Antibody Fv design against a Sphingomonadaceae VRR-NUC domain-containing protein

Target, the VRR-NUC domain-containing protein: MSEIAIQTRFRARVKMLCPAVSVVAIPNAGKRTRGAAAQVKREGLSAGFPDVMCLWSHGNDPANVEPRIAFIEFKATKGRMSENQSEWFERLARNGFDVSVQRDANEAIAWLRALGAPFLMMEAA

Starting Fv, numbered sequentially along each chain: VH: EVQLQQSGAELVKPGSSVKISCKTSGDDFDDLVMNWVKQSHGKSLEWIGNIWPHSGWTRYNQKFKGKATLTVDKSSSTAYIQLNSLTSEDSAVYYCARARGPSSSYSTFGAEYWGQGTTLTVSS VL: DIVMTQSPASLSASVGDTVTITCRASEFIKNILTWYQQKQGGSPQLLVYAASILADAVPSRFSGSGSGTQFSLKINRLQPEDFGTYYCQHSQAYRAAFGGGTKLEIK

Folding the sequences together gives this model.
């Protein structure tokens, strides 16, 4: 399954199962003309940064809501990490951010669940 | 199917070093974090550390810093743990273990694949 | 470092019983909690991850629950093959620690 197909499936499932999570695309790659590529580089595009960030709030006490952020790099089933992706992954992880590489949408959902994302109906009862 | 095959049992003298291997077969060596775990006979499990094969990046349990060194050889899909300055307290079974599924999550998934264990005996 | 406190350390039960094992984290670990079963002479086997998700081929008589700092593993209608040692583990912040284990023995 292609990277974009996995990411699209993940986004649709989050919308259905955990709508409190904002899934925001980070456009860091794509075919560009030479001029367009130069422009986005001047704007600070960083090669290898994760494809998606997920945002939500955690906590039962309104006075003590804790913000949550998680980064996901999506890869095709057999896709490999580039050096730039590996460096960003390590940098984010080393600084305490939750970051993962995901090749399956259901596994990405399970990861959000483990991070405490507020799922509507995933109980195995 | 992913399998982890560890090197055989070791009987060594105090003060020496040993290197235990863990070969991955079936797929996905580069992107999945390899964990190492110690279990003294009949006792609980202790996490030693992990290594991400793609970059060679490591983390260690503070207890094992200076005792253990984790490395990988990507060409042979093999991870290694080297244990130095061995004492009888290092006698244990050592496991390699990998995260669940095709994803490389350091924080949320338990290890689905475990090696068979390597028994280390440090004896005078 | 996050310390995992598992109880009881040992438990005797009969086939058919329902048993519950608990695990407490010294700090908030979200739901990043894993349960393993280890039978005599074998490697640990994954039972539950993300606090409550059963691993493949694990019987539905096993269930995991809890979040934050308090977690439980429940085994309904205990079977002969369920005897062994159970471990909880956190893997928050790219590190890991195990609980002390619960040895489940036949009464």
């Amino acid at each position: 399954m292609s990277e974009i197909a996995i990411q699209t499936r993940f986004r649709a499932r989050v919308k259905m199962l955990c709508p409190a999570v904002s899934v925001v695309a980070i456009p860091n790659a794509g075919k560009r003309t030479r001029g367009a590529a130069a422009q986005v580089k001047r704007e600070g595009l960083s090669a290898g940064f994760p494809d998606v960030m997920c945002l939500w709030s955690h906590g039962n006490d309104p006075a003590n809501v804790e913000p949550r952020i998680a980064f996901i790099e999506f890869k095709a089933t057999k896709g490999r990490m580039s050096e730039n992706q590996s460096e960003w992954f390590e940098r984010l992880a080393r600084n305490g951010f939750d970051v993962s590489v995901q090749r399956d949408a259901n596994e990405a959902i399970a990861w959000l669940r483990a991070l405490g994302a507020p799922f509507l109906m995933m109980e195995a009862a | 199917e992913v399998q982890l095959q560890q090197s055989g049992a070791e009987l060594v003298k105090p003060g020496s070093s040993v290197k235990i291997s863990c070969k991955t077969s079936g797929d996905d060596f580069d992107d999945l974090v390899m964990n190492w775990v110690k279990q003294s006979h009949g006792k609980s499990l202790e996490w030693i550390g992990n290594i991400w094969p793609h970059s060679g990046w490591t983390r260690y349990n503070q207890k094992f810093k200076g005792k253990a060194t984790l490395t990988v050889d990507k060409s042979s899909s093999t991870a290694y743990i080297q244990l130095n300055s061995l004492t009888s307290e290092d006698s244990a079974v050592y496991y390699c273990a990998r995260a669940r599924g095709p994803s490389s999550s350091y924080s949320t998934f338990g290890a689905e694949y475990w090696g068979q264990g390597t028994t280390l005996t440090v004896s005078s | 470092d996050i310390v995992m406190t598992q109880s009881p350390a040992s438990l005797s039960a009969s086939v058919g019983d329902t048993v519950t094992i608990t695990c407490r984290a010294s700090e908030f670990i979200k739901n990043i909690l894993t349960w393993y079963q280890q039978k005599q002479g074998g490697s640990p086997q994954l039972l539950v991850y993300a606090a409550s998700i059963l691993a493949d081929a694990v019987p539905s008589r096993f269930s995991g629950s809890g979040s934050g700092t308090q977690f439980s593993l429940k085994i309904n209608r205990l079977q002969p093959e369920d005897f062994g040692t159970y471990y909880c583990q956190h893997s928050q912040a790219y590190r890991a620690a195990f609980g002390g284990g619960t040895k489940l023995e036949i009464k």

All structures and binding effects described here are predicted by computation, not measured.

The first variant is light N31F. In CDR-L1, N31 hydrogen bonds to the backbone of target R113 and A114 and rests against A114. Modelled with the target, the variant is seemingly a far weaker binder than the start. No reliable pose emerges, perhaps because a rigid, nonpolar ring suits this polar helix end poorly.

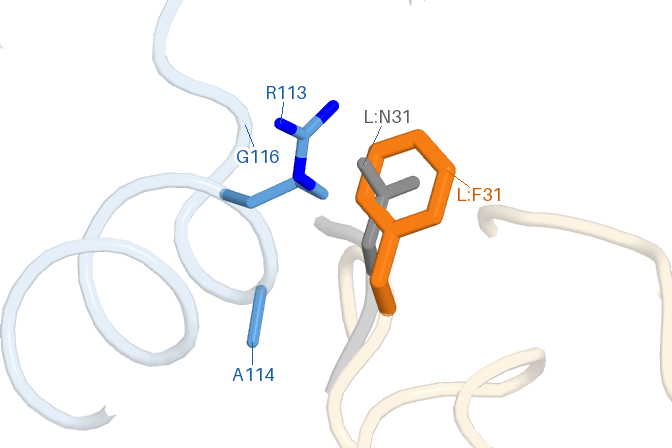
Light N31F beside target R113, A114 and G116, with the old side chain gray, the new one orange and target residues blue. Throughout, dashed lines are the polar contacts of just the one model drawn; only those that persist from model to model count as bonds in the text.

Next comes heavy W52F + heavy P102W + light N31R. W52 (CDR-H2) lies against target S86 and F89, and P102 (CDR-H3) against target R103. With these substitutions, predicted affinity rises, and the variant becomes the running best. F52 meets target E90 and A93, while W102 only grazes target T77 and R103. R31 keeps both hydrogen bonds and adds packing on target R113, so a long polar side chain appears acceptable there. No one substitution can be credited.

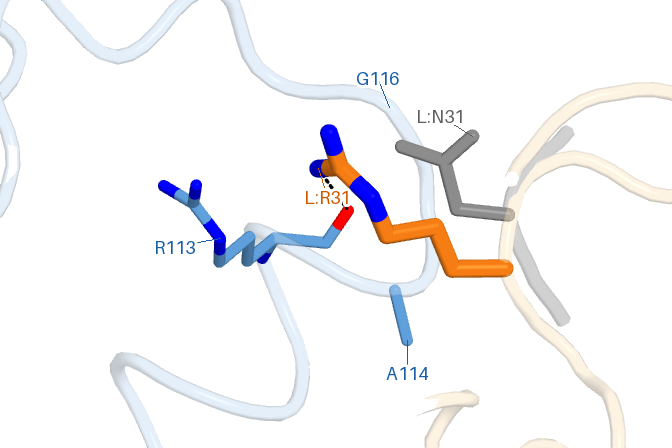
Light N31R near target R113, A114 and G116.

Light Y94I replaces a CDR-L3 tyrosine that contacts target A93 and hydrogen bonds to the backbone of target F97 and V99. Predicted binding is far worse than that of the running best. I94 just brushes A93, and the pose shifts. Isoleucine probably lacks both the reach and the polar tip needed to engage that backbone.

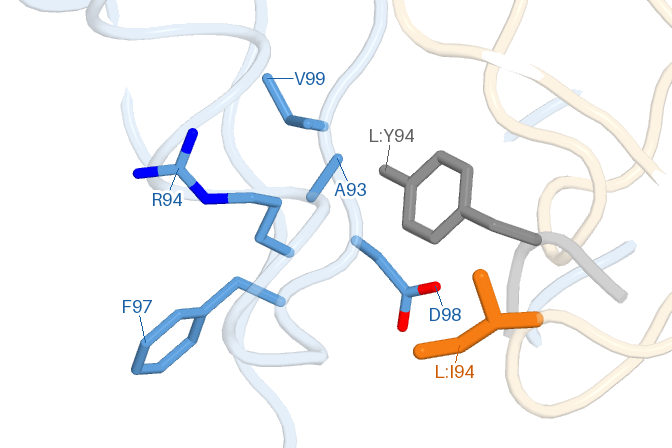
Light Y94I with target A93, F97 and V99.

In heavy D31E + light K30Y, the CDR-H1 aspartate has no steady contact beforehand, while K30 touches target L115 and sits near the like charge of target R68. With both in place, the binder is expected to bind more tightly, and this becomes the running best. E31 reaches target M81 and forms a salt bridge with R103. Y30 lies against target H58, R68, L115 and G116 and hydrogen bonds to E66 and R68. Longer reach, relief of repulsion and a better-filled patch may all contribute.

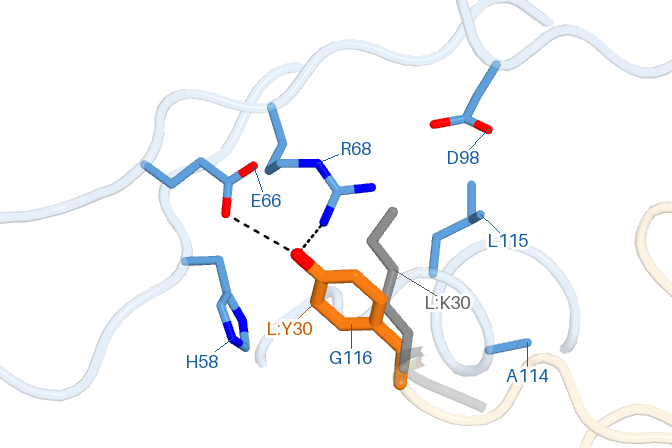
Light K30Y among target H58, E66, R68 and L115.

The binder is then changed by heavy W57Y + heavy S105Y + light Y30S. W57 (CDR-H2) rests on target R94, S105 (CDR-H3) on target S100, and Y30 fills the patch just described. What follows is a large predicted impairment. Y57 still meets R94 and Y105 finds target W111, but S30 holds only target L115. Losing the light-chain ring is a plausible cause, though it is not isolated.

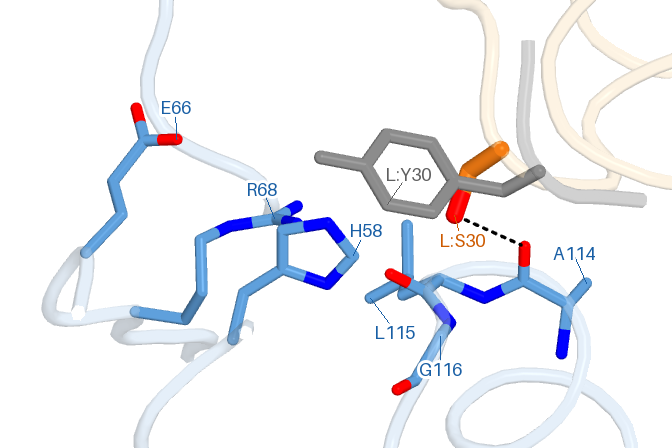
Light Y30S with target H58, E66, R68 and L115.

Light S52D alters a CDR-L2 serine with no steady target contact. Computed binding improves, giving a new running best. D52 forms a salt bridge with target R113, which likely explains the gain. The acid may also offset the positive charge of light R31, which lies by the same arginine.

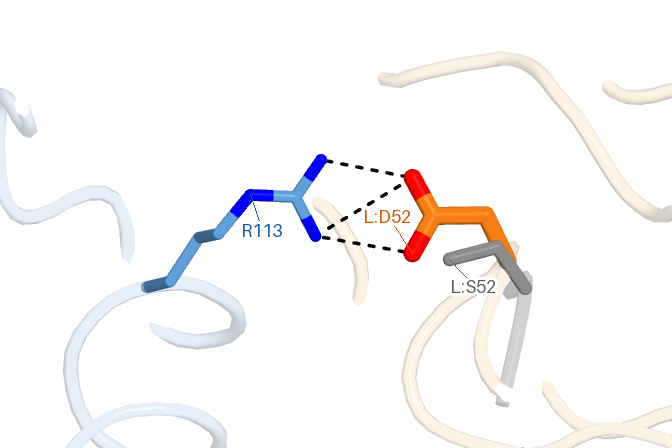
Light S52D beside target R113.

Heavy V33L + heavy G101W + light I32L enlarges two residues and reshapes a third. V33 makes no lasting contact, G101 hydrogen bonds through its backbone to target R103, and I32 touches target L115. The modelled variant is seemingly no different as a binder, and the running best stands. L33 stays idle, W101 keeps the bond and adds packing on target T77, K78 and R103, and L32 adds target A114. Heavy H54 loses contacts with target E87 and E90, possibly cancelling those gains.

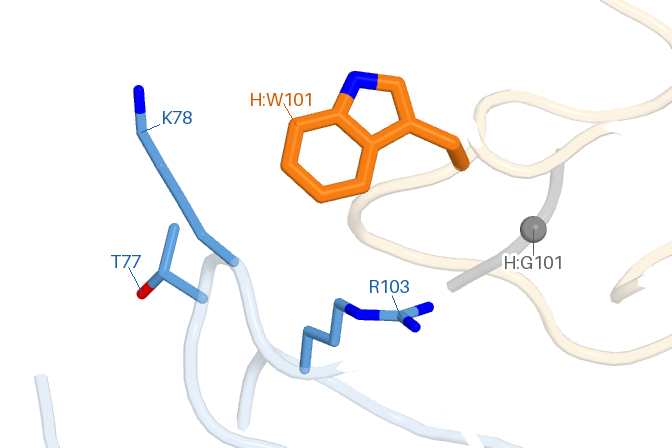
Heavy G101W with target T77, K78 and R103.

Heavy T58A + light Y94Q pairs a CDR-H2 position lacking steady contact with the tyrosine that bonds to target F97 and V99. Predicted affinity stays about where it was, so neither is kept. A58 remains out of contact. Q94 retains target A93 and the F97 hydrogen bond, suggesting that a polar tip can stand in for tyrosine where isoleucine cannot.

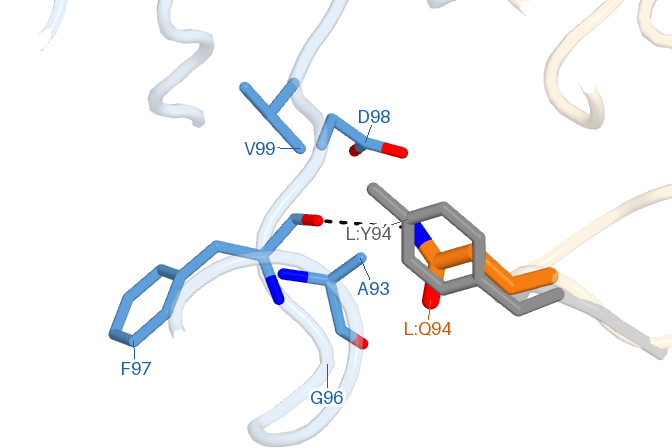
Light Y94Q near target A93, F97 and V99.

In heavy R59K + heavy S105N + light Y30S, the old R59 skims target A93 and R94, S105 skims target F89, S100 and W111, and Y30 covers the patch around target R68. Predicted binding is worse than that of the running best. K59 and N105 hold no steady contact, S30 loses the tyrosine's hydrogen bonds and most of its packing, and light Y49 loses its bond to target E107. A second decline involving Y30S strengthens the case for tyrosine without proving it.

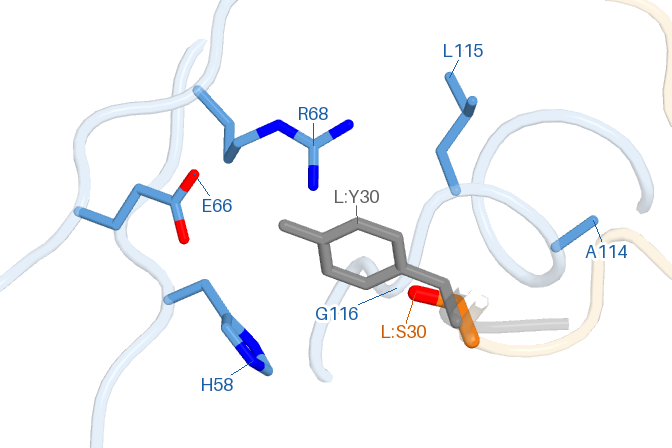
Light Y30S shown against target H58, E66, R68 and L115.

Heavy G101W + light A96L combines the glycine bonded to target R103 with a CDR-L3 alanine that has no steady contact. This variant is expected to bind more loosely. W101 keeps the bond and leans on R103, and L96 gains nothing. The contacts do not explain the decline.

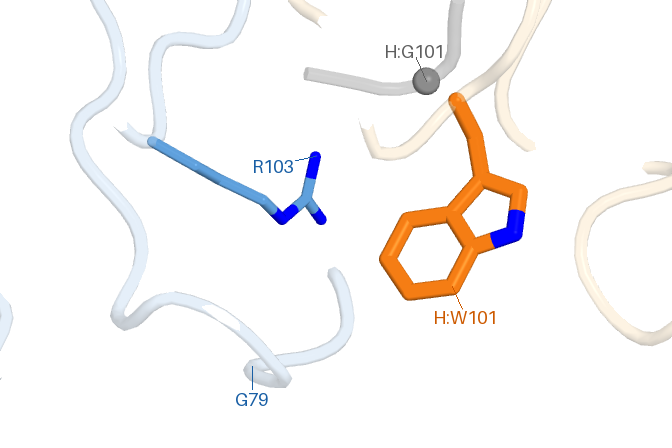
Heavy G101W beside target G79 and R103.

Heavy S105T + light I32F changes the lightly engaged CDR-H3 serine and the isoleucine on target L115. The predicted result is severe impairment. T105 touches target G96 and hydrogen bonds to D98, F32 meets target A114 and L115, and heavy H54 loses target E87. The added bulk may disturb the loops, but the contacts give no clear cause.

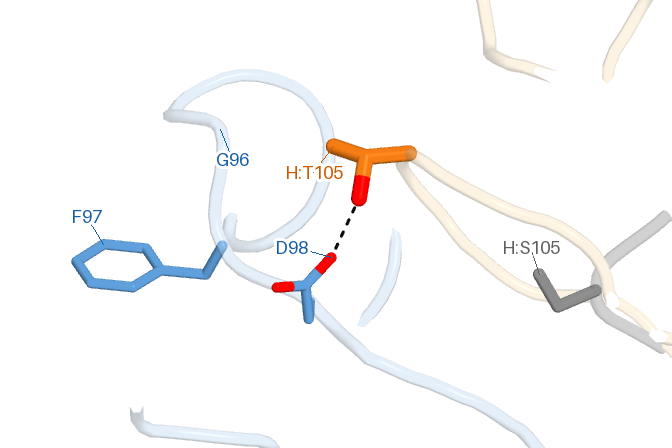
Heavy S105T near target G96, F97 and D98, with the old binder laid onto the new pose.

The next variant is heavy D30A + heavy S55K + light Y94L. D30 grazes target R80, S55 hydrogen bonds to target E90, and Y94 holds the backbone of target F97 and V99. Computed binding suffers. A30 has no steady contact, K55 trades the E90 bonds for a salt bridge with target E83, and L94 keeps only target A93. This fits a need for a polar tip at light 94, although the other substitutions may share the cost.

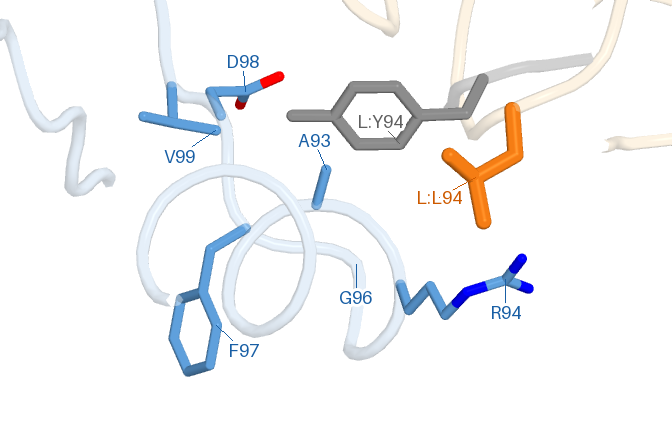
Light Y94L with target A93, F97 and V99.

Heavy D30T acts alone on the CDR-H1 aspartate that grazes target R80. In the model it is seemingly an equivalent binder, and the running best is retained. T30 makes no steady contact, so the acid probably contributes little.

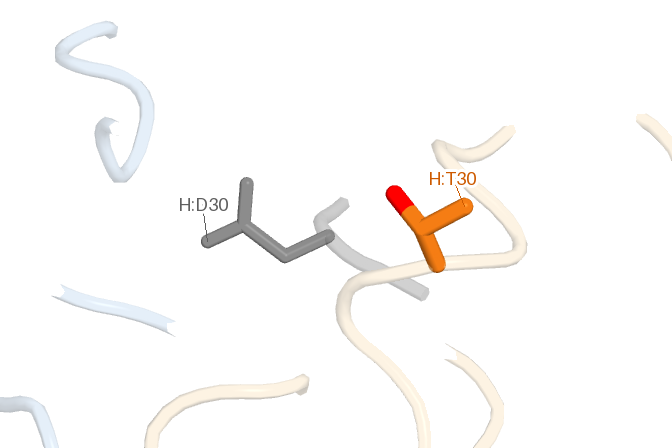
Heavy D30T, with the old binder laid onto the new pose and no target residue close enough to draw.

Heavy D28T replaces another CDR-H1 aspartate in faint contact with target R80. Predicted affinity is essentially unchanged, and the substitution is not kept. T28 settles against R80, apparently too peripheral a contact to matter.

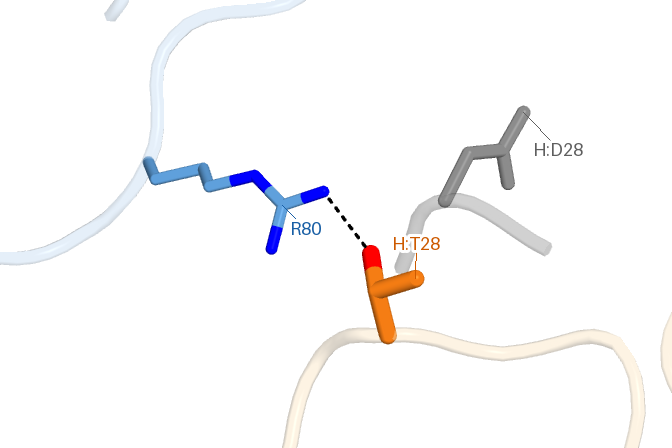
Heavy D28T beside target R80, with the old binder laid onto the new pose.

The best design overall carries heavy D31E + W52F + P102W and light K30Y + N31R + S52D. It has a confidently modelled interface and is predicted to bind far better than the start.

Final sequence: VH: EVQLQQSGAELVKPGSSVKISCKTSGDDFDELVMNWVKQSHGKSLEWIGNIFPHSGWTRYNQKFKGKATLTVDKSSSTAYIQLNSLTSEDSAVYYCARARGWSSSYSTFGAEYWGQGTTLTVSS VL: DIVMTQSPASLSASVGDTVTITCRASEFIYRILTWYQQKQGGSPQLLVYAADILADAVPSRFSGSGSGTQFSLKINRLQPEDFGTYYCQHSQAYRAAFGGGTKLEIK

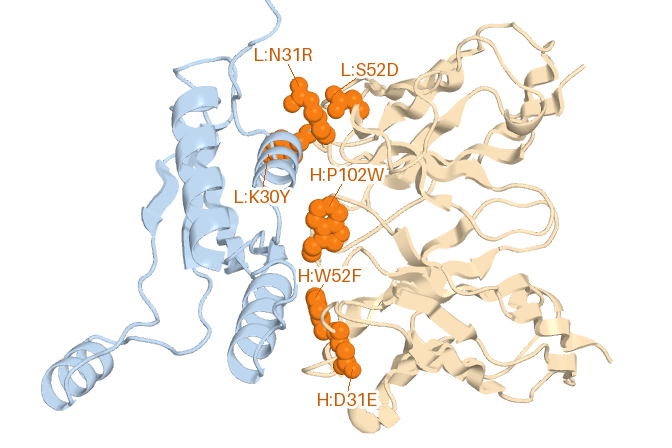
The final complex, with the target pale blue, the binder pale orange and side chains that differ from the start as orange spheres.

The predictions favor a light chain that grips the target around R68 and R113 to G116: tyrosine at light 30 for packing and hydrogen bonds, a polar residue such as arginine at light 31, and aspartate at light 52 opposite target R113. Light 94 appears to need a long side chain with a hydrogen-bonding tip, tyrosine or glutamine, for the backbone at target F97. On the heavy chain, F52, H54, S55 and W57 line the target helix from E83 to R94, and W102, T108 and F109 cover target E107 and W111, though none is tested alone. Heavy 28 and 30 each tolerate threonine.

The predictions disfavor phenylalanine at light 31 and aliphatic residues at light 94. With less certainty, since they appear only in combinations, they also disfavor serine at light 30, phenylalanine at light 32 and anything larger than serine at heavy 105.